The problem at this site on the PylC N-terminal domain-containing protein from Pedobacter sp. is one of mixed chemistry. Leucine, valine and phenylalanine side chains lie among acidic and polar ones on a largely helical surface, so a binder has to cover nonpolar groups without stranding their neighbours away from water. The structures and binding effects described here all come from computation, and none has been measured in a laboratory.

The target sequence is: MKILITGGTSATALKLLKTFSAHQVILADYGEVPSFSSAAYNLVSLGDRNDDTLAHTILNNCLDLAVDAVLPLQNYEIEALAKAEVLFNEFNIEVLLPRQEILEAYFTQGENVKADEYVIFIQGEIIFSTLENEFVALQGRGENLSGAYYFAHEKLYLITI

The starting design, a 63-residue minibinder, is: GRRRRKTEEEERQEHINILIRLVERRARSPGGEAGERRMLRRLRSVLDPSLYRELRRALRRRR

Modelled complex:
């Protein structure tokens, strides 16, 4: 599975990279991005940021790079990509976010919760977790969650930067 | 160096080009005719109507 992670020049992206050790990872960010390539990941540019075309630009990049999934980290990408999930799925690309219908339970525009504990789901299954918590696992399955989440105050918060 | 700001027309043309690329990629994929129609219906529901019309004109010119 090849995964594109946005916000790719961030410390958060580098932390999450380590949790996808069994996957191929491409880190991506907007604008001029230092060229970097290693056995573990590549760092690429998404071009100029344009908030009106975010989802469509990211989708074209996913297709160019032949990725299977995208994990958006930029706070300003989240609503756009959640709305565009069906377009991505037309190309068999998974958007690693909660479904649009339940997004507001995990994400508030303008808030940036940080915590030490986090968990990553793909289609309801934990692929990495810093904690063992039966209720977190049940919530992931019950809501068929995808994406990366901080765990704090007995709640899950979508990881964004 | 400071980059030149794009005009509204330039940004609109770039948006159209991005959308053309997506539609044509879908059309070339398995189930392409039906998939293209589904994609155009979704774009119609989310795009500004004038932008959607411009997209459709551009696609017709390319076929």

The binder's first helix runs along target residues D52 to D64, making contact through H15, I18, L19, R21, L22 and R25, while R26 reaches the target's E90 and F91. Its second helix presents R38, M39 and R42 to the target's V86, L87, E90 and F91. Every mutation below is in the binder, and each mutant is compared with the working design, the best one up to that point.

With I18V+R25L, predicted binding is greatly reduced. Both positions are in the first helix, where I18 rests against the target's T53 and H56, and R25 hydrogen-bonds to N60, pairs with D64 and touches L63 and F91. Valine is shorter, and leucine cannot supply arginine's polar bonds. The mutant has no reliable pose, however, and the two effects cannot be separated.

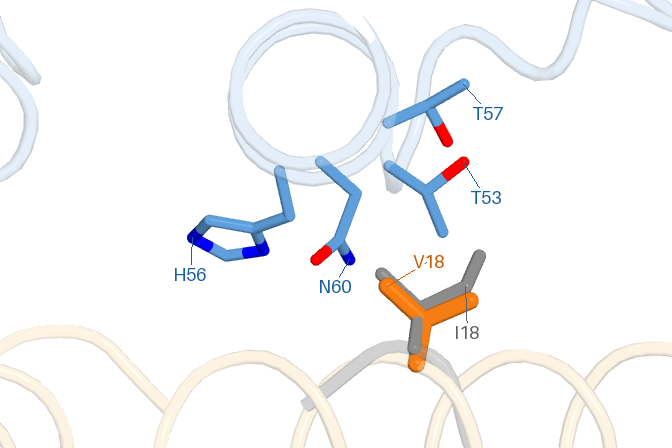
I18V overlaid on the earlier design's pose near target T53, H56, T57 and N60, with the old side chain gray, the new one orange and target residues blue. In every panel, a dashed line is a polar contact in that particular model; the description keeps to bonds found in a majority of the models.

L19Q also leaves predicted binding sharply reduced. The leucine, in the first helix, lies against the target's H56. Glutamine puts a polar amide there, but without a dependable model of the complex, the contacts cannot say why it costs so much in this design.

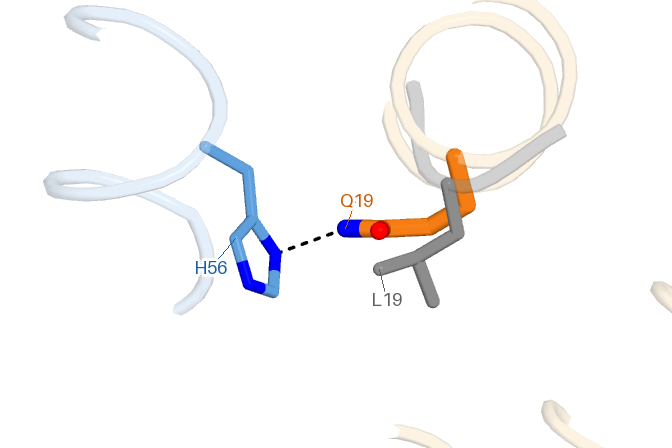
L19Q beside target H56.

For R21Y+R38K, predicted binding is again heavily reduced, and no trustworthy pose emerges. In the working design, R21 touches the target's N60 and forms a salt bridge with D64, while R38 pairs with E90. Tyrosine gives up the charge, and lysine keeps it on a shorter side chain. Either change could contribute.

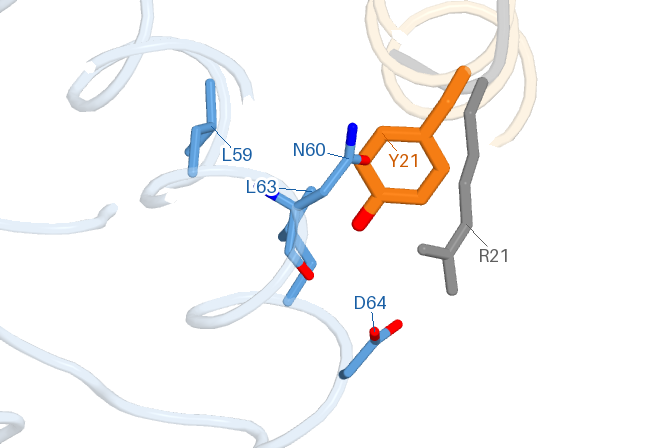
R21Y overlaid on the earlier design's pose, with target L59, N60, L63 and D64.

R5P+R42Y+R57A gives greatly improved predicted binding and becomes the working design. Position 5, in the N-terminal loop, and position 57, in the third helix, have no lasting target contact before or after. Y42 meets the target's V86 and L87 just as the arginine did, and an aromatic ring plausibly suits these nonpolar residues better than a charged group. Binder residues R26 and R38 also settle against the target's E90, with R26 adding a hydrogen bond to its backbone. Y42 is the tempting explanation, but three arginines go at once and none is tested separately.

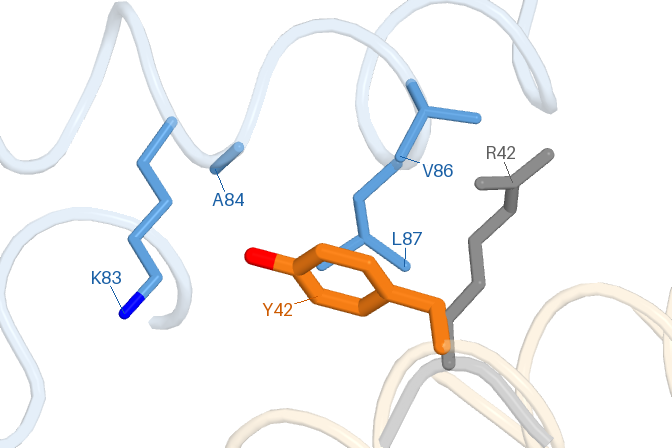
R42Y among target K83, A84, V86 and L87.

Predicted binding is strongly reduced by R3H+E11T+R26L, which yields no convincing pose. Loop residue R3 has no stable partner in the working design, and replacing E11 in the first helix removes a negative charge near the target's D52, which should be harmless electrostatically. That makes R26L the likeliest cause, though only by inference. Leucine can make neither the arginine's salt bridge to the target's E90 nor its hydrogen bond to that residue's backbone.

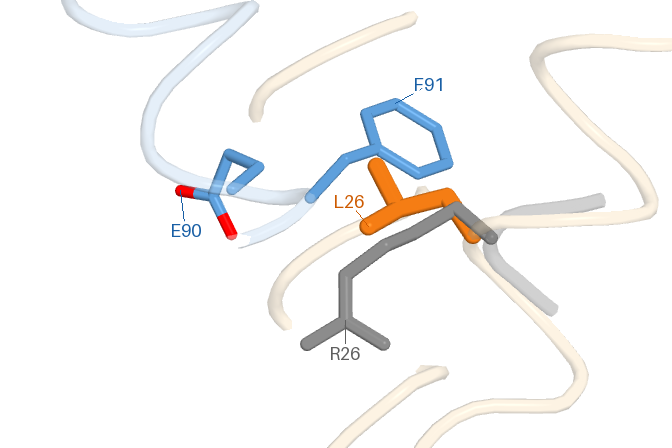
R26L next to target E90 and F91.

With L43F alone, predicted binding is improved, and the mutation is carried forward. The leucine in the second helix only grazes the target's H56, whereas phenylalanine sits against both H56 and L87. The larger ring appears to fill spare room between these two parts of the target surface.

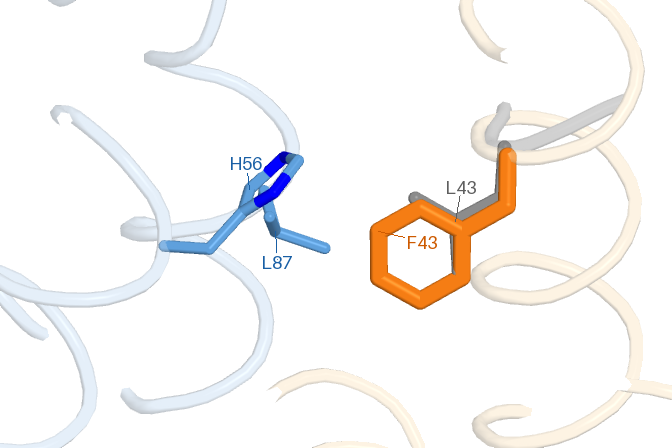
L43F with target H56 and L87.

L19N leaves predicted binding essentially unchanged, so the working design keeps its leucine. Asparagine trades nonpolar contact with the target's H56 for a hydrogen bond to it. Position 19 can therefore accept an amide, despite the glutamine result. Both the side-chain length and the surrounding design differ between those mutants, so either could account for the contrast.

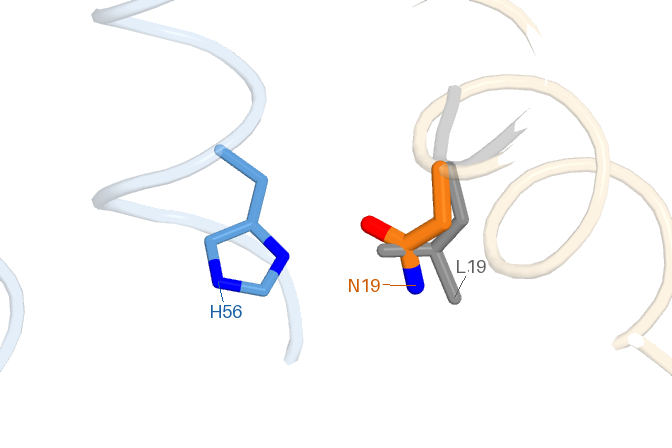
L19N beside target H56.

For S29M+M39V, predicted binding is improved, and this becomes the working design. Loop residue S29 has no consistent target contact, but methionine reaches the target's F91. In the second helix, V39 keeps the old methionine's contacts with L87 and F91 using a smaller side chain. The binder's L22 also gains contact with F91, while R25 loses it. Better nonpolar coverage of that ring is a reasonable explanation, although the credit belongs to the pair.

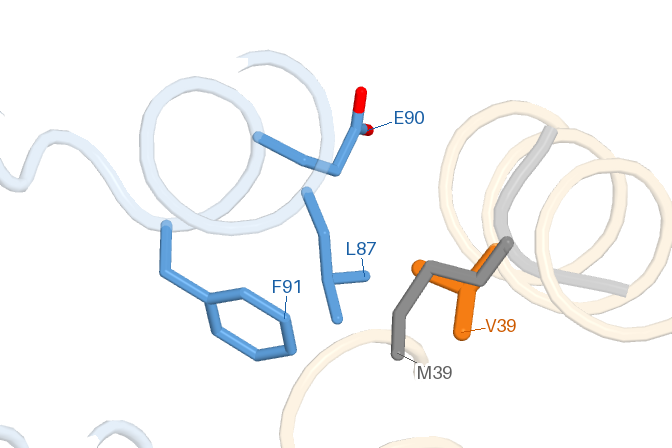
M39V near target L87, E90 and F91.

Predicted binding is about the same with G1S+L19M+R25Q, which is not kept. The terminal residue loses a glancing contact with the target's E32, and M19 only brushes H56. Q25 gives up the arginine's contacts with N60, L63 and D64 and touches F91 instead. Binder residue I18 shifts its contacts, while H15 and R21 gain hydrogen bonds to the target's H56 and N60, respectively. These adjustments may offset the losses.

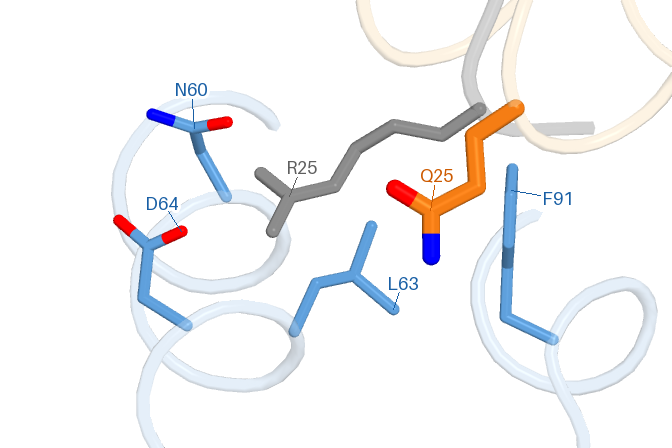
R25Q with target N60, L63, D64 and F91.

I18V on its own leaves predicted binding effectively unchanged, and isoleucine stays. Valine loses the target's T53 but retains contact with H56 and a backbone hydrogen bond with N60. The extra carbon seems dispensable here. That casts some suspicion on R25L in the earlier pair, although that pair was tested in the starting design.

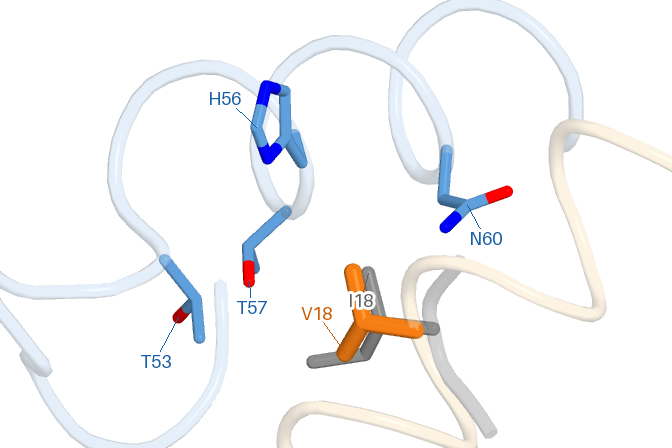
I18V near target T53, H56, T57 and N60.

With R3N, predicted binding holds about steady, and the working design stays as it is. R3 currently forms a salt bridge with the target's D48, whereas asparagine finds no regular partner. This loop arginine paired with E32 at the start and later with nothing, which suggests a mobile, exposed contact of little value.

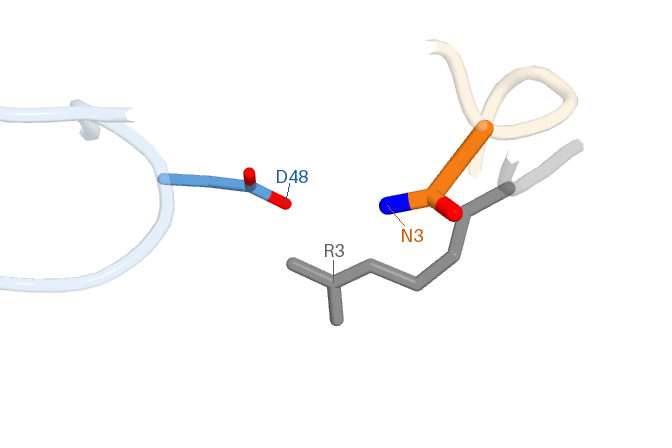
R3N and target D48.

R25M+R38W also comes out with predicted binding about unchanged and is set aside. M25 loses the target's N60, L63 and D64 and only skims F91. W38 gives up the salt bridge to E90 but lies across V86, L87 and E90. As with Q25, binder residues H15 and R21 gain hydrogen bonds, while L22 loses the target's H56. Gains and losses may cancel, but this design evidently does not depend on either arginine's salt bridge in the predictions.

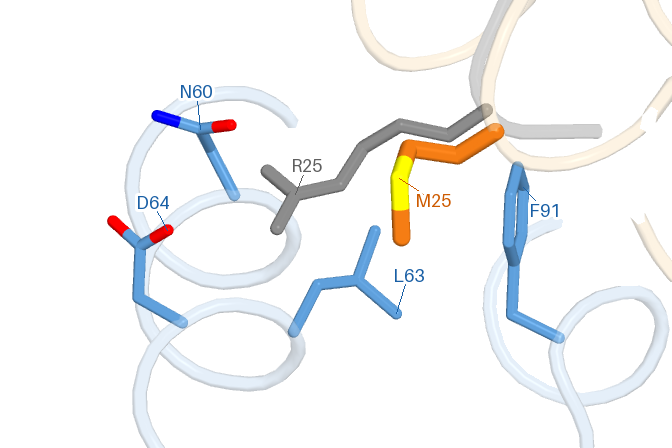
R25M with target N60, L63, D64 and F91.

Predicted binding is little changed by R21Q, so arginine remains. Glutamine drops the salt bridge to the target's D64, but still touches N60 and now hydrogen-bonds to it. A neutral polar side chain seems sufficient at this position.

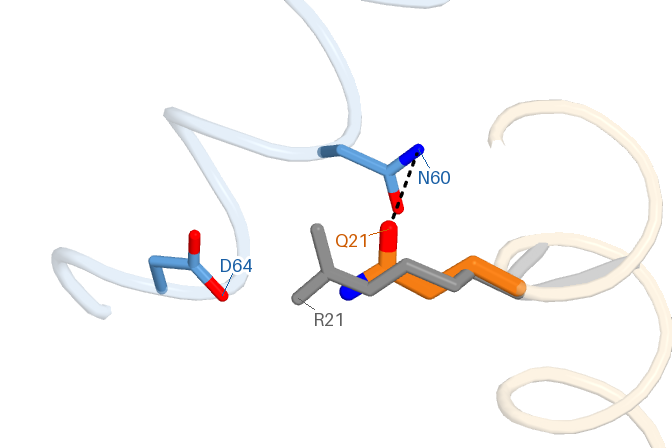
R21Q beside target N60 and D64.

R38A likewise leaves predicted binding roughly unchanged and is not adopted. Alanine still touches the target's E90 without the salt bridge, and the binder's Y42 picks up contact with A84. Together with the tryptophan result, this suggests that position 38 demands neither a particular size nor a charge.

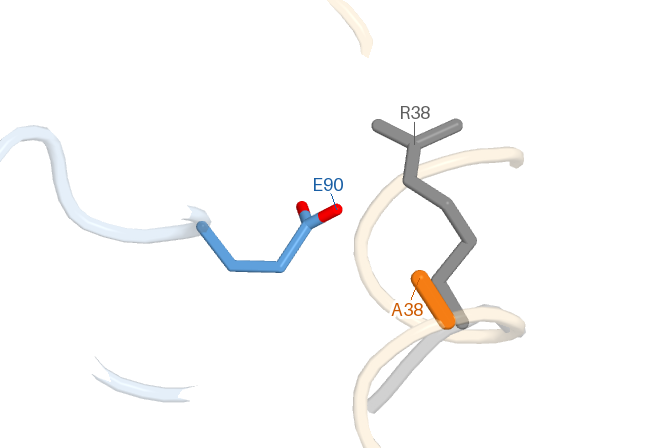
R38A next to target E90.

With Y42F, predicted binding is practically unchanged, and tyrosine is retained. Phenylalanine keeps the contacts with the target's V86 and L87 and adds A84. The hydroxyl appears unnecessary, consistent with the ring doing the useful work.

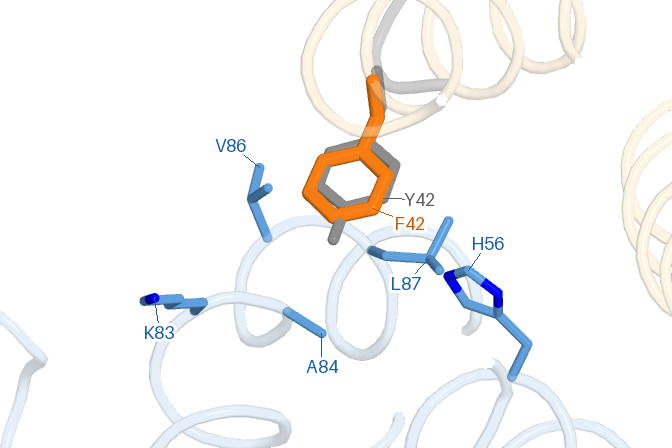
Y42F among target H56, K83, A84, V86 and L87.

For R38K+V39K+F43W, predicted binding is severely reduced, with no credible pose to inspect. All three positions are in the second helix. K39 would bring a charge to where valine meets the target's L87 and F91, and W43 may be too bulky for phenylalanine's place against H56 and L87. R38K keeps the charge that pairs with E90 and seems less suspect given the tolerance at that position, though both mutants containing it fare badly. No single cause is established.

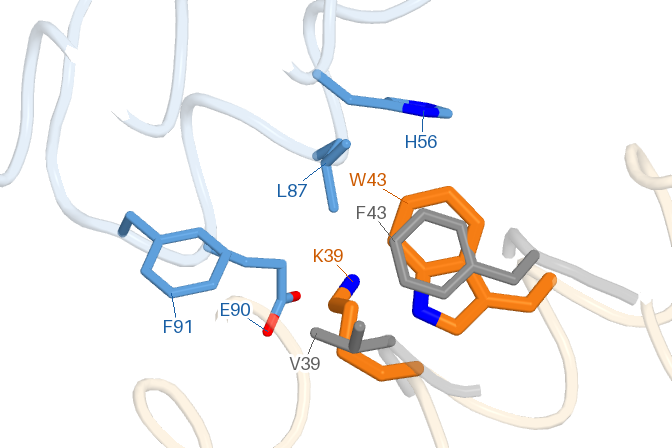
V39K+F43W with target H56, L87, E90 and F91.

The best design overall carries R5P+S29M+M39V+R42Y+L43F+R57A. Its predicted binding is greatly improved over the start, and its interface is modelled with confidence.

Its sequence is: GRRRPKTEEEERQEHINILIRLVERRARMPGGEAGERRVLRYFRSVLDPSLYRELRAALRRRR

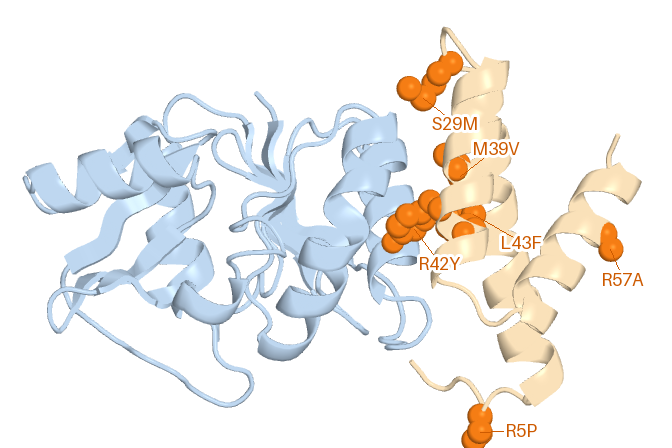
The whole final complex, with the target pale blue, the binder pale orange and side chains that differ from the start shown as orange spheres.

For this target, the predictions favor nonpolar coverage of H56, V86, L87 and F91. The clearest evidence supports phenylalanine at binder position 43, alongside tyrosine or phenylalanine at 42 and the combination of M29 and V39. Binder L22, which is never varied, spans the target's H56, L59, N60 and F91, and R26 looks worth keeping for its bonds to E90. In the improved designs, position 18 takes isoleucine or valine, 19 takes leucine, asparagine or methionine, and the salt bridges from 3, 21, 25 and 38 each appear dispensable. Glutamine at 19 is disfavored, at least in the starting design. On the weaker evidence of combined mutations, the predictions also argue against leucine at 25 or 26, tyrosine at 21, lysine at 39 and tryptophan at 43, and leave lysine at 38 in doubt.